# Shaping an antibody interface against a bacterial monooxygenase

The target is the antibiotic biosynthesis monooxygenase from Cupriavidus sp. SK-4.

Target sequence: MGVNAMPGSGTVIMTTDLRIKENEEQAAIGILDALAASSRAEQGCVSYCYYRAKGDKATYFLLEKWEDKAAFARHRESAHLRSGLDALAALWELPPAFKAWIEA

Starting antibody Fv: VH: QVQLQESGPGLVKPSQTLSLSCTVSGGSINDFLVDESWIRQYPGKGLEWIGYIFYKGFTLYNPSLKSRITISQHTSENQFSLKLNSVTVADTAVYYCARWPLGPLDEDPQHIWGQGTMVTVSS VL: QSVLTQPPSASGSPGQSVTISCTGTSSDVIGDSEVSWYQHHPGKAPKLIISEDSDRPSGVPDRFSGSKSGNTASLTVSGLQAEDEAEYYCSSLDERRRYVFGGGTKLTVL

The two are predicted to dock like this:
Amino acid sequence: MGVNAMPGSGTVIMTTDLRIKENEEQAAIGILDALAASSRAEQGCVSYCYYRAKGDKATYFLLEKWEDKAAFARHRESAHLRSGLDALAALWELPPAFKAWIEA
Amino acid sequence: QVQLQESGPGLVKPSQTLSLSCTVSGGSINDFLVDESWIRQYPGKGLEWIGYIFYKGFTLYNPSLKSRITISQHTSENQFSLKLNSVTVADTAVYYCARWPLGPLDEDPQHIWGQGTMVTVSS
Amino acid sequence: QSVLTQPPSASGSPGQSVTISCTGTSSDVIGDSEVSWYQHHPGKAPKLIISEDSDRPSGVPDRFSGSKSGNTASLTVSGLQAEDEAEYYCSSLDERRRYVFGGGTKLTVL
Repeated sequence: MGVNAMPGSGTVIMTTDLRIKENEEQAAIGILDALAASSRAEQGCVSYCYYRAKGDKATYFLLEKWEDKAAFARHRESAHLRSGLDALAALWELPPAFKAWIEA
Repeated sequence: QVQLQESGPGLVKPSQTLSLSCTVSGGSINDFLVDESWIRQYPGKGLEWIGYIFYKGFTLYNPSLKSRITISQHTSENQFSLKLNSVTVADTAVYYCARWPLGPLDEDPQHIWGQGTMVTVSS
Repeated sequence: QSVLTQPPSASGSPGQSVTISCTGTSSDVIGDSEVSWYQHHPGKAPKLIISEDSDRPSGVPDRFSGSKSGNTASLTVSGLQAEDEAEYYCSSLDERRRYVFGGGTKLTVL
């Protein structure tokens, strides 16, 4: 197993834009709440939040931060992420758009 | 490690349906980290994106072709397919399947393409 | 007509630098989206050489570089070599998450 990981340089910051079908917003919020709660409980999750666009009930923005790539990789393979995505897939107006970020 | 292989007829008559399959090995087609696309290139022209299929069967198509396109997943064969209806000689092209990561999630992104298959539309 | 415009051809001598432009018909396609560049040798599958505007995948020489300014993305190939003779395509996503390709640039090494 590796030691001396570079926490600041290995930190994963990801955002996700979601567009939800009209009238499915309450269902999407329920799914996102559960997904966020389970994701925050994972070892290596620094933060996991989502927001709704002001003035637009269908547009959501997720902001995730993970200690390192290994933590993010475990999250990507988790049962709760798969379950959340399975449930959200019926509600998408557009596919999710993912973006990776680095500290400025 | 992941490989893609196109299969289908090399010759199709005008007004018929072109049907192509793409077999994925070394990875699963129902993966929310990737999409699977069809792209084509007519001789002497550039690349044209046809459409993709994404997790749980979500599809998007090139608007110029969308009335004629169907892209489907076939999970038991680990394949995805393209049907293009009512073909003309303008549909003669090399057809590629591709598997691309969604967004910039990897330091070393893998944009996997098949080798391409030539399809000629001729009487 | 492509929503991404590239020059149809470019050329340079071995050792020189060539820049290939990719300009969107609207600011949403280049300015708001990540640009990829593909190298395509006839008879082979296209190969990704730049992703996320400027990132080089593993195995791509550092003489390939990408940049973006406003609604124009640029691919620069420095230290031209004979094997760089190929077609080059830019690509991005439109506002509806559909892929778009530029018309392609044929690069000739003289």

Nothing here is measured in a laboratory: the structures and all changes in binding are a model's predictions.

## CDR-H1 and CDR-L1

What happens with a swap of L to E at position 33 of the heavy chain (HC), in CDR-H1, numbering each chain sequentially? The model finds this variant more likely to bind. HC L33 only grazes R76, on a target helix, whereas E33 forms a salt bridge with it. Supplying a negative partner for that positive side chain probably explains the gain. Elsewhere, HC F58 picks up target W92, and E34 of the light chain (LC) gains a salt bridge to target K99. This variant becomes the template, the best design so far, on which further swaps are made.

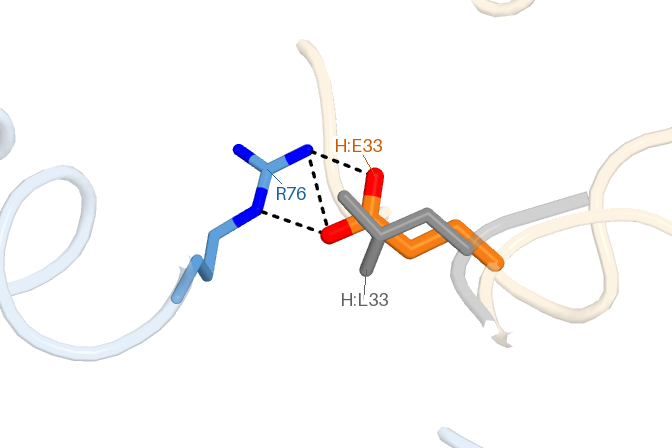
L to E at HC position 33 beside target R76, with the old side chain gray, the new one orange and the target blue. Each close-up shows one of several predicted models, with close polar atoms joined by dashes; only those that persist from model to model count as bonds in the text.

What about E to D at LC position 34, in CDR-L1? The predicted chance of binding stays about the same, and the template keeps its E. Both acids form a salt bridge with target K99, so this pairing seems to tolerate a shorter side chain.

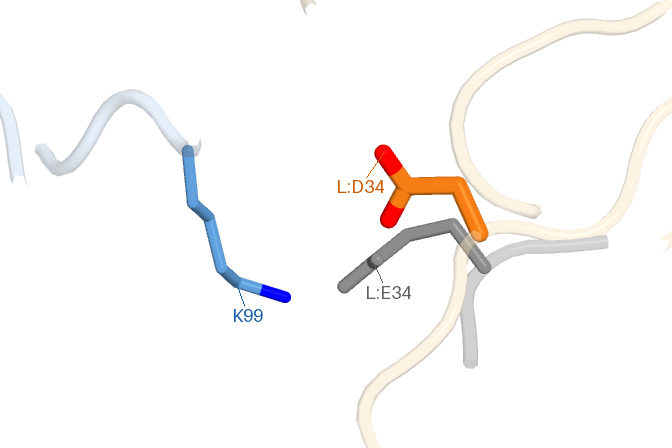
E to D at LC position 34, with target K99.

How does CDR-H1 respond to F to I at HC position 32 together with E to Y at HC position 33? By the model, binding becomes less likely, and neither swap is kept. HC I32 still meets target L85 but trades L81 for W92. HC Y33 lies against target R76 and F98 without the salt bridge, while HC L105 gains target M14. Losing the charge pair is a plausible cause, though the smaller side chain at HC position 32 could also be responsible.

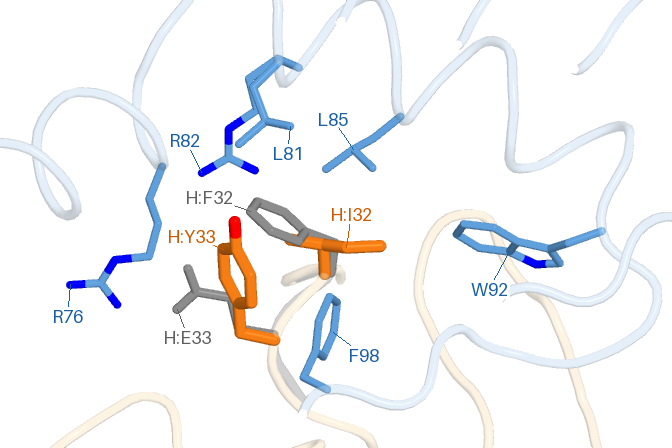
F to I at HC position 32 and E to Y at HC position 33, with target R76, L81, L85, W92 and F98.

## CDR-H2 and the CDR3 loops

What follows from F to Y at HC position 58 and L to F at HC position 60, both in CDR-H2? This variant is far less likely to bind in the model and is set aside. HC F58 rests along the target loop from W92 to P95. Y58 instead sits against target A89 and hydrogen bonds to the backbone of A89 and A90. HC F60 reaches target L94 and P95, where L60 only skims P95. The new hydroxyl may draw one ring off the loop, or the other ring may crowd it out; this pair cannot tell us which.

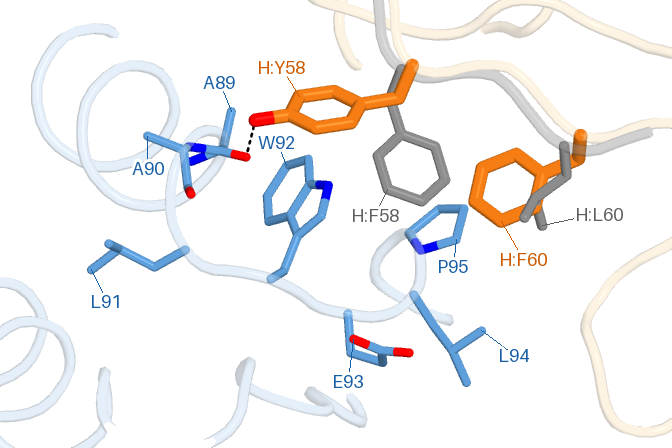
F to Y at HC position 58 and L to F at HC position 60, with target residues A89 through P95.

Does anything change with L to R at HC position 102 and P to T at HC position 104, in CDR-H3? The model sees binding as about equally likely, so the template stands. HC L102 contacts target P96 and F98; R102 contacts P95 and F98 and hydrogen bonds to the P96 backbone. HC T104 exchanges proline's contacts with target K99 and A100 for a backbone hydrogen bond with F98. Meanwhile HC Y52 loses target P95, and HC L105 loses its backbone hydrogen bond to target R76. The gains and losses may simply cancel.

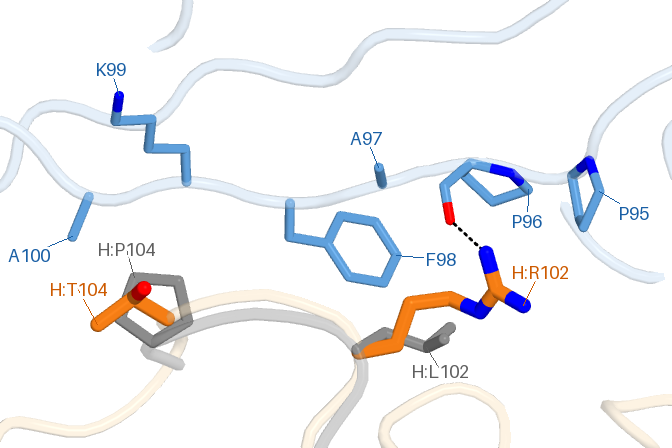
L to R at HC position 102 and P to T at HC position 104, with target residues P95 through A100.

And K to V at HC position 56, in CDR-H2? Binding is predicted to be less likely, so K stays. The long lysine leans on A89 in a target helix, while valine scarcely reaches A89 or D86, suggesting that length matters here. HC Y55 gains a hydrogen bond to target R82, but the salt bridge between LC E34 and target K99 disappears.

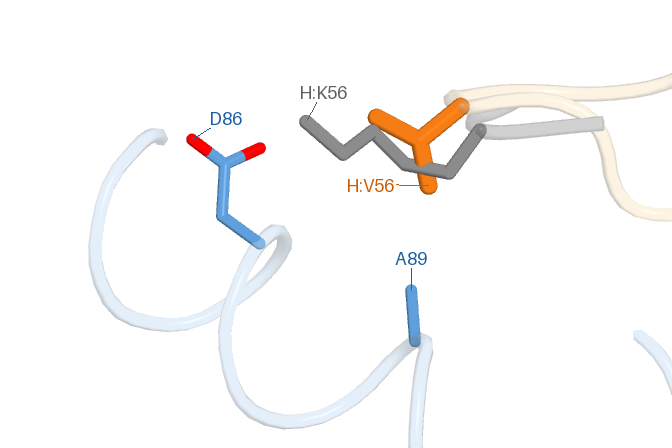
K to V at HC position 56, with target D86 and A89.

What comes of F to A at HC position 54, in CDR-H2, combined with E to S at LC position 95, in CDR-L3? The model rates the variant less likely to bind, and it is dropped. HC F54 fits against target W92, P95 and P96, and LC E95 brushes target L94. Neither replacement holds a lasting contact, although HC P104 gains target F98. The missing ring is the likelier cause, since it makes the more substantial contact, but neither swap is tested alone.

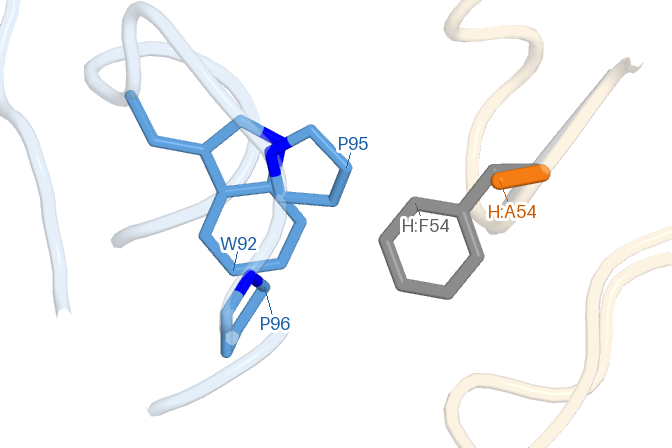
F to A at HC position 54, with target W92, P95 and P96.

## CDR-H3 and CDR-L1

How does L to I at HC position 105, in CDR-H3, fare? It leaves the modelled likelihood of binding essentially unchanged and is not adopted. HC L105 touches target F98 and makes a backbone hydrogen bond to R76. I105 lacks that bond but settles against target F72, R76 and F98, apparently an even trade between similar hydrophobic residues.

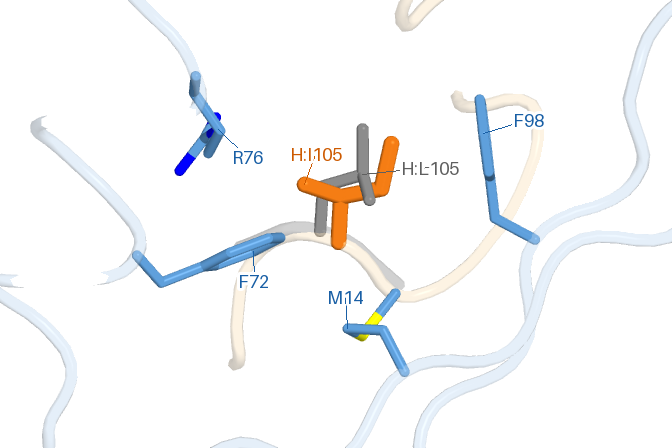
L to I at HC position 105, with target M14, F72, R76 and F98.

What does G to I at HC position 103, in the same loop, do? It makes binding more likely, by the model, and this variant becomes the template. Glycine, with no side chain, hardly meets target F98; isoleucine presses against both F98 and R76. Its neighbours adjust: HC P104 gains target F98, while HC L105 gives up F98 and its bond to R76 and meets target F72. HC F58 also loses target L94. The added hydrophobic bulk probably fills space between the target's helix and strand.

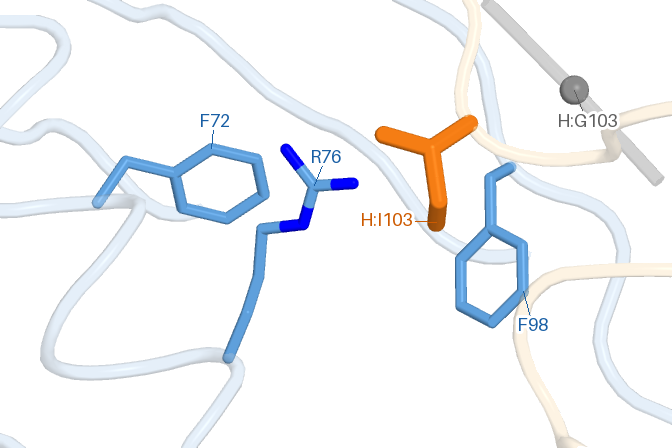
G to I at HC position 103, with target F72, R76 and F98.

On this template, what is the effect of E to D at LC position 34? Again the variant is about as likely to bind, according to the model, and E remains. Here both CDR-L1 acids only brush target K99, which suggests that this contact is peripheral.

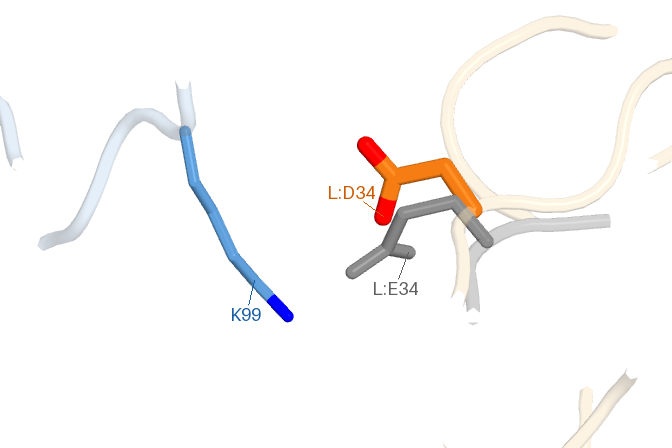
E to D at LC position 34, shown with target K99.

## The heavy chain's aromatic residues

What if CDR-H2 takes F to D at HC position 54 and F to V at HC position 58? The model judges binding far less likely, and the template is retained. In the template, HC F54 covers target W92, P95 and P96, and HC F58 covers W92, E93 and P95. The variant cannot be placed reliably on the target, so its contacts are unknown. Removing both rings and bringing a charge to a largely nonpolar patch is a reasonable explanation.

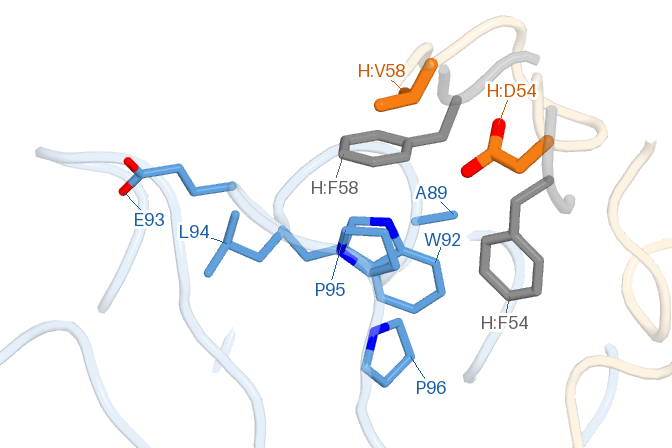
F to D at HC position 54 and F to V at HC position 58, with target A89 and W92 through P96.

Where do F to W at HC position 32, in CDR-H1, and F to Y at HC position 54, in CDR-H2, lead? Together they give a variant predicted to be more likely to bind, which takes over as the template. HC W32 keeps phenylalanine's contacts with target L81 and L85 and extends to R76 and F98. HC Y54 holds target W92 and P95 but lets go of P96. The broader tryptophan ring may supply the gain, though the two swaps cannot be credited separately.

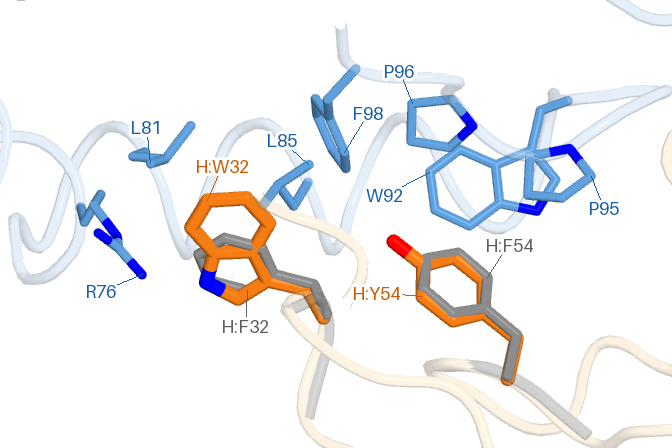
F to W at HC position 32 and F to Y at HC position 54, with target R76, L81, L85, W92, P95, P96 and F98.

How about Y to F at HC position 52 with Y to W at HC position 55, both in CDR-H2? The computed chance of binding falls, and both tyrosines stay. HC F52 loses tyrosine's faint contact with target P95. HC W55 keeps target L85 and D86 and adds R82 and W92, but lacks the hydrogen bond that Y55 makes to D86. That bond may be worth more than the extra surface.

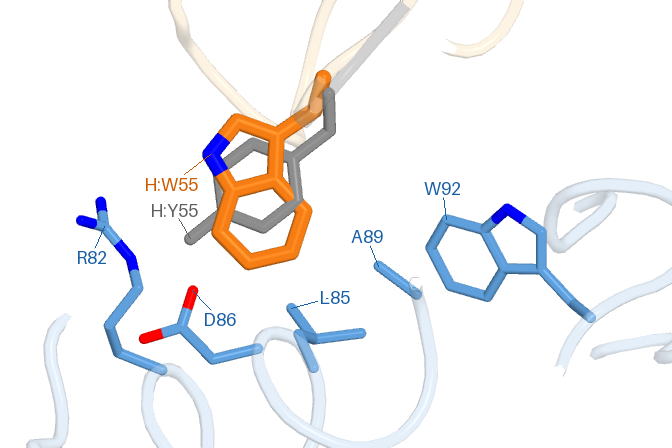
Y to W at HC position 55, with target R82, L85, D86, A89 and W92.

What results from Y to G at HC position 55, in CDR-H2, alongside P to I at HC position 104, in CDR-H3? This variant is less likely to bind, by the model, and is not carried forward. HC G55 gives up target L85 and D86, hydrogen bond included. HC I104 just grazes target A100, whereas proline contacts M14, F98, K99 and A100. HC W32 also shifts from target R76, L81 and F98 toward D86, A89 and W92, perhaps into the room the tyrosine leaves. Either swap could account for the decline.

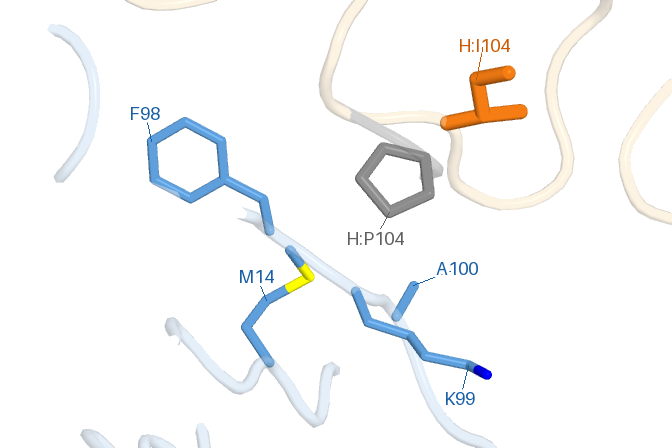
P to I at HC position 104, with target M14, F98, K99 and A100.

What does the model make of Y to M at HC position 52, in CDR-H2? It finds binding about as likely as before, and the template is unchanged. HC Y52 has only a glancing contact with target P95 and M52 has no consistent one, so there seems little to lose.

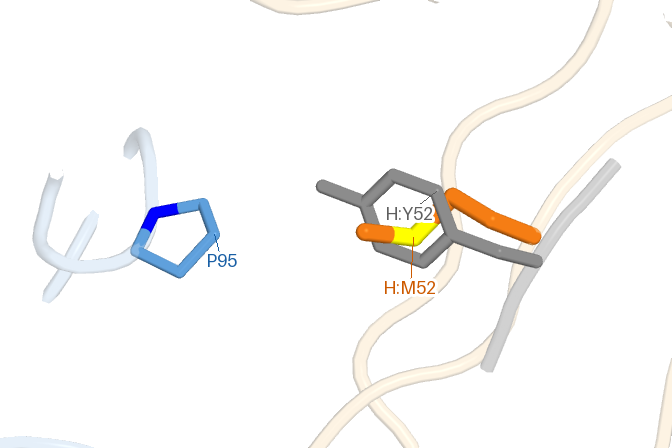
Y to M at HC position 52, with target P95.

## The whole interface

The best design carries four HC swaps: F to W at position 32, L to E at position 33, F to Y at position 54 and G to I at position 103. By the model, it is far more likely to bind than the starting antibody, and its interface is predicted with confidence.

Final design: VH: QVQLQESGPGLVKPSQTLSLSCTVSGGSINDWEVDESWIRQYPGKGLEWIGYIYYKGFTLYNPSLKSRITISQHTSENQFSLKLNSVTVADTAVYYCARWPLIPLDEDPQHIWGQGTMVTVSS VL: QSVLTQPPSASGSPGQSVTISCTGTSSDVIGDSEVSWYQHHPGKAPKLIISEDSDRPSGVPDRFSGSKSGNTASLTVSGLQAEDEAEYYCSSLDERRRYVFGGGTKLTVL

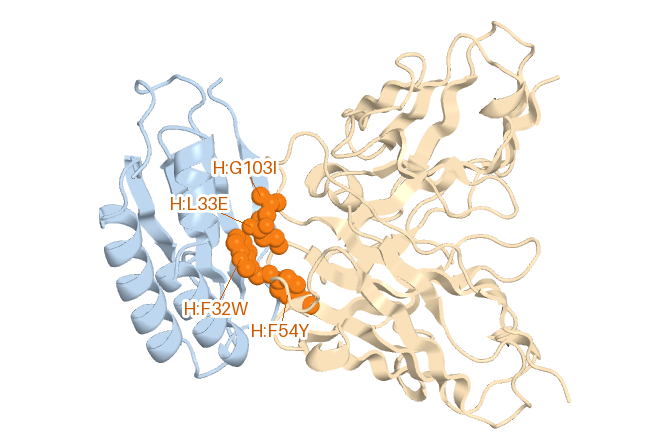
The final complex, with the target pale blue, the binder pale orange and the side chains that differ from the start as orange spheres.

Around target R76 and F98, the predictions favor negative charge next to hydrophobic bulk. An acid at HC position 33 and isoleucine at HC position 103 each help as single swaps. HC W32, favored in combination with HC Y54, spans this patch and target L81 and L85. HC L102, P104 and L105 cover the target's strands, while HC D106 and E107 pair with target R76 and K69, and LC R97 hydrogen bonds to the target P95 backbone. Those last three positions are never varied, so their importance is inferred from contacts alone.

Along the target loop from W92 to P96, the predictions favor aromatic rings: Y or F at HC position 54 and F at HC position 58. Beside target D86 and A89, they favor a hydrogen-bonding tyrosine at HC position 55 and a long lysine at HC position 56, which forms a salt bridge with D86 in the final design. LC position 34 and HC position 52 appear more forgiving.

The predictions disfavor variants that strip the CDR-H2 rings from the target loop, combine HC Y58 with HC F60, shorten HC K56 to valine, or give up the polar bonds of HC E33 or Y55, even when new contacts appear in their place.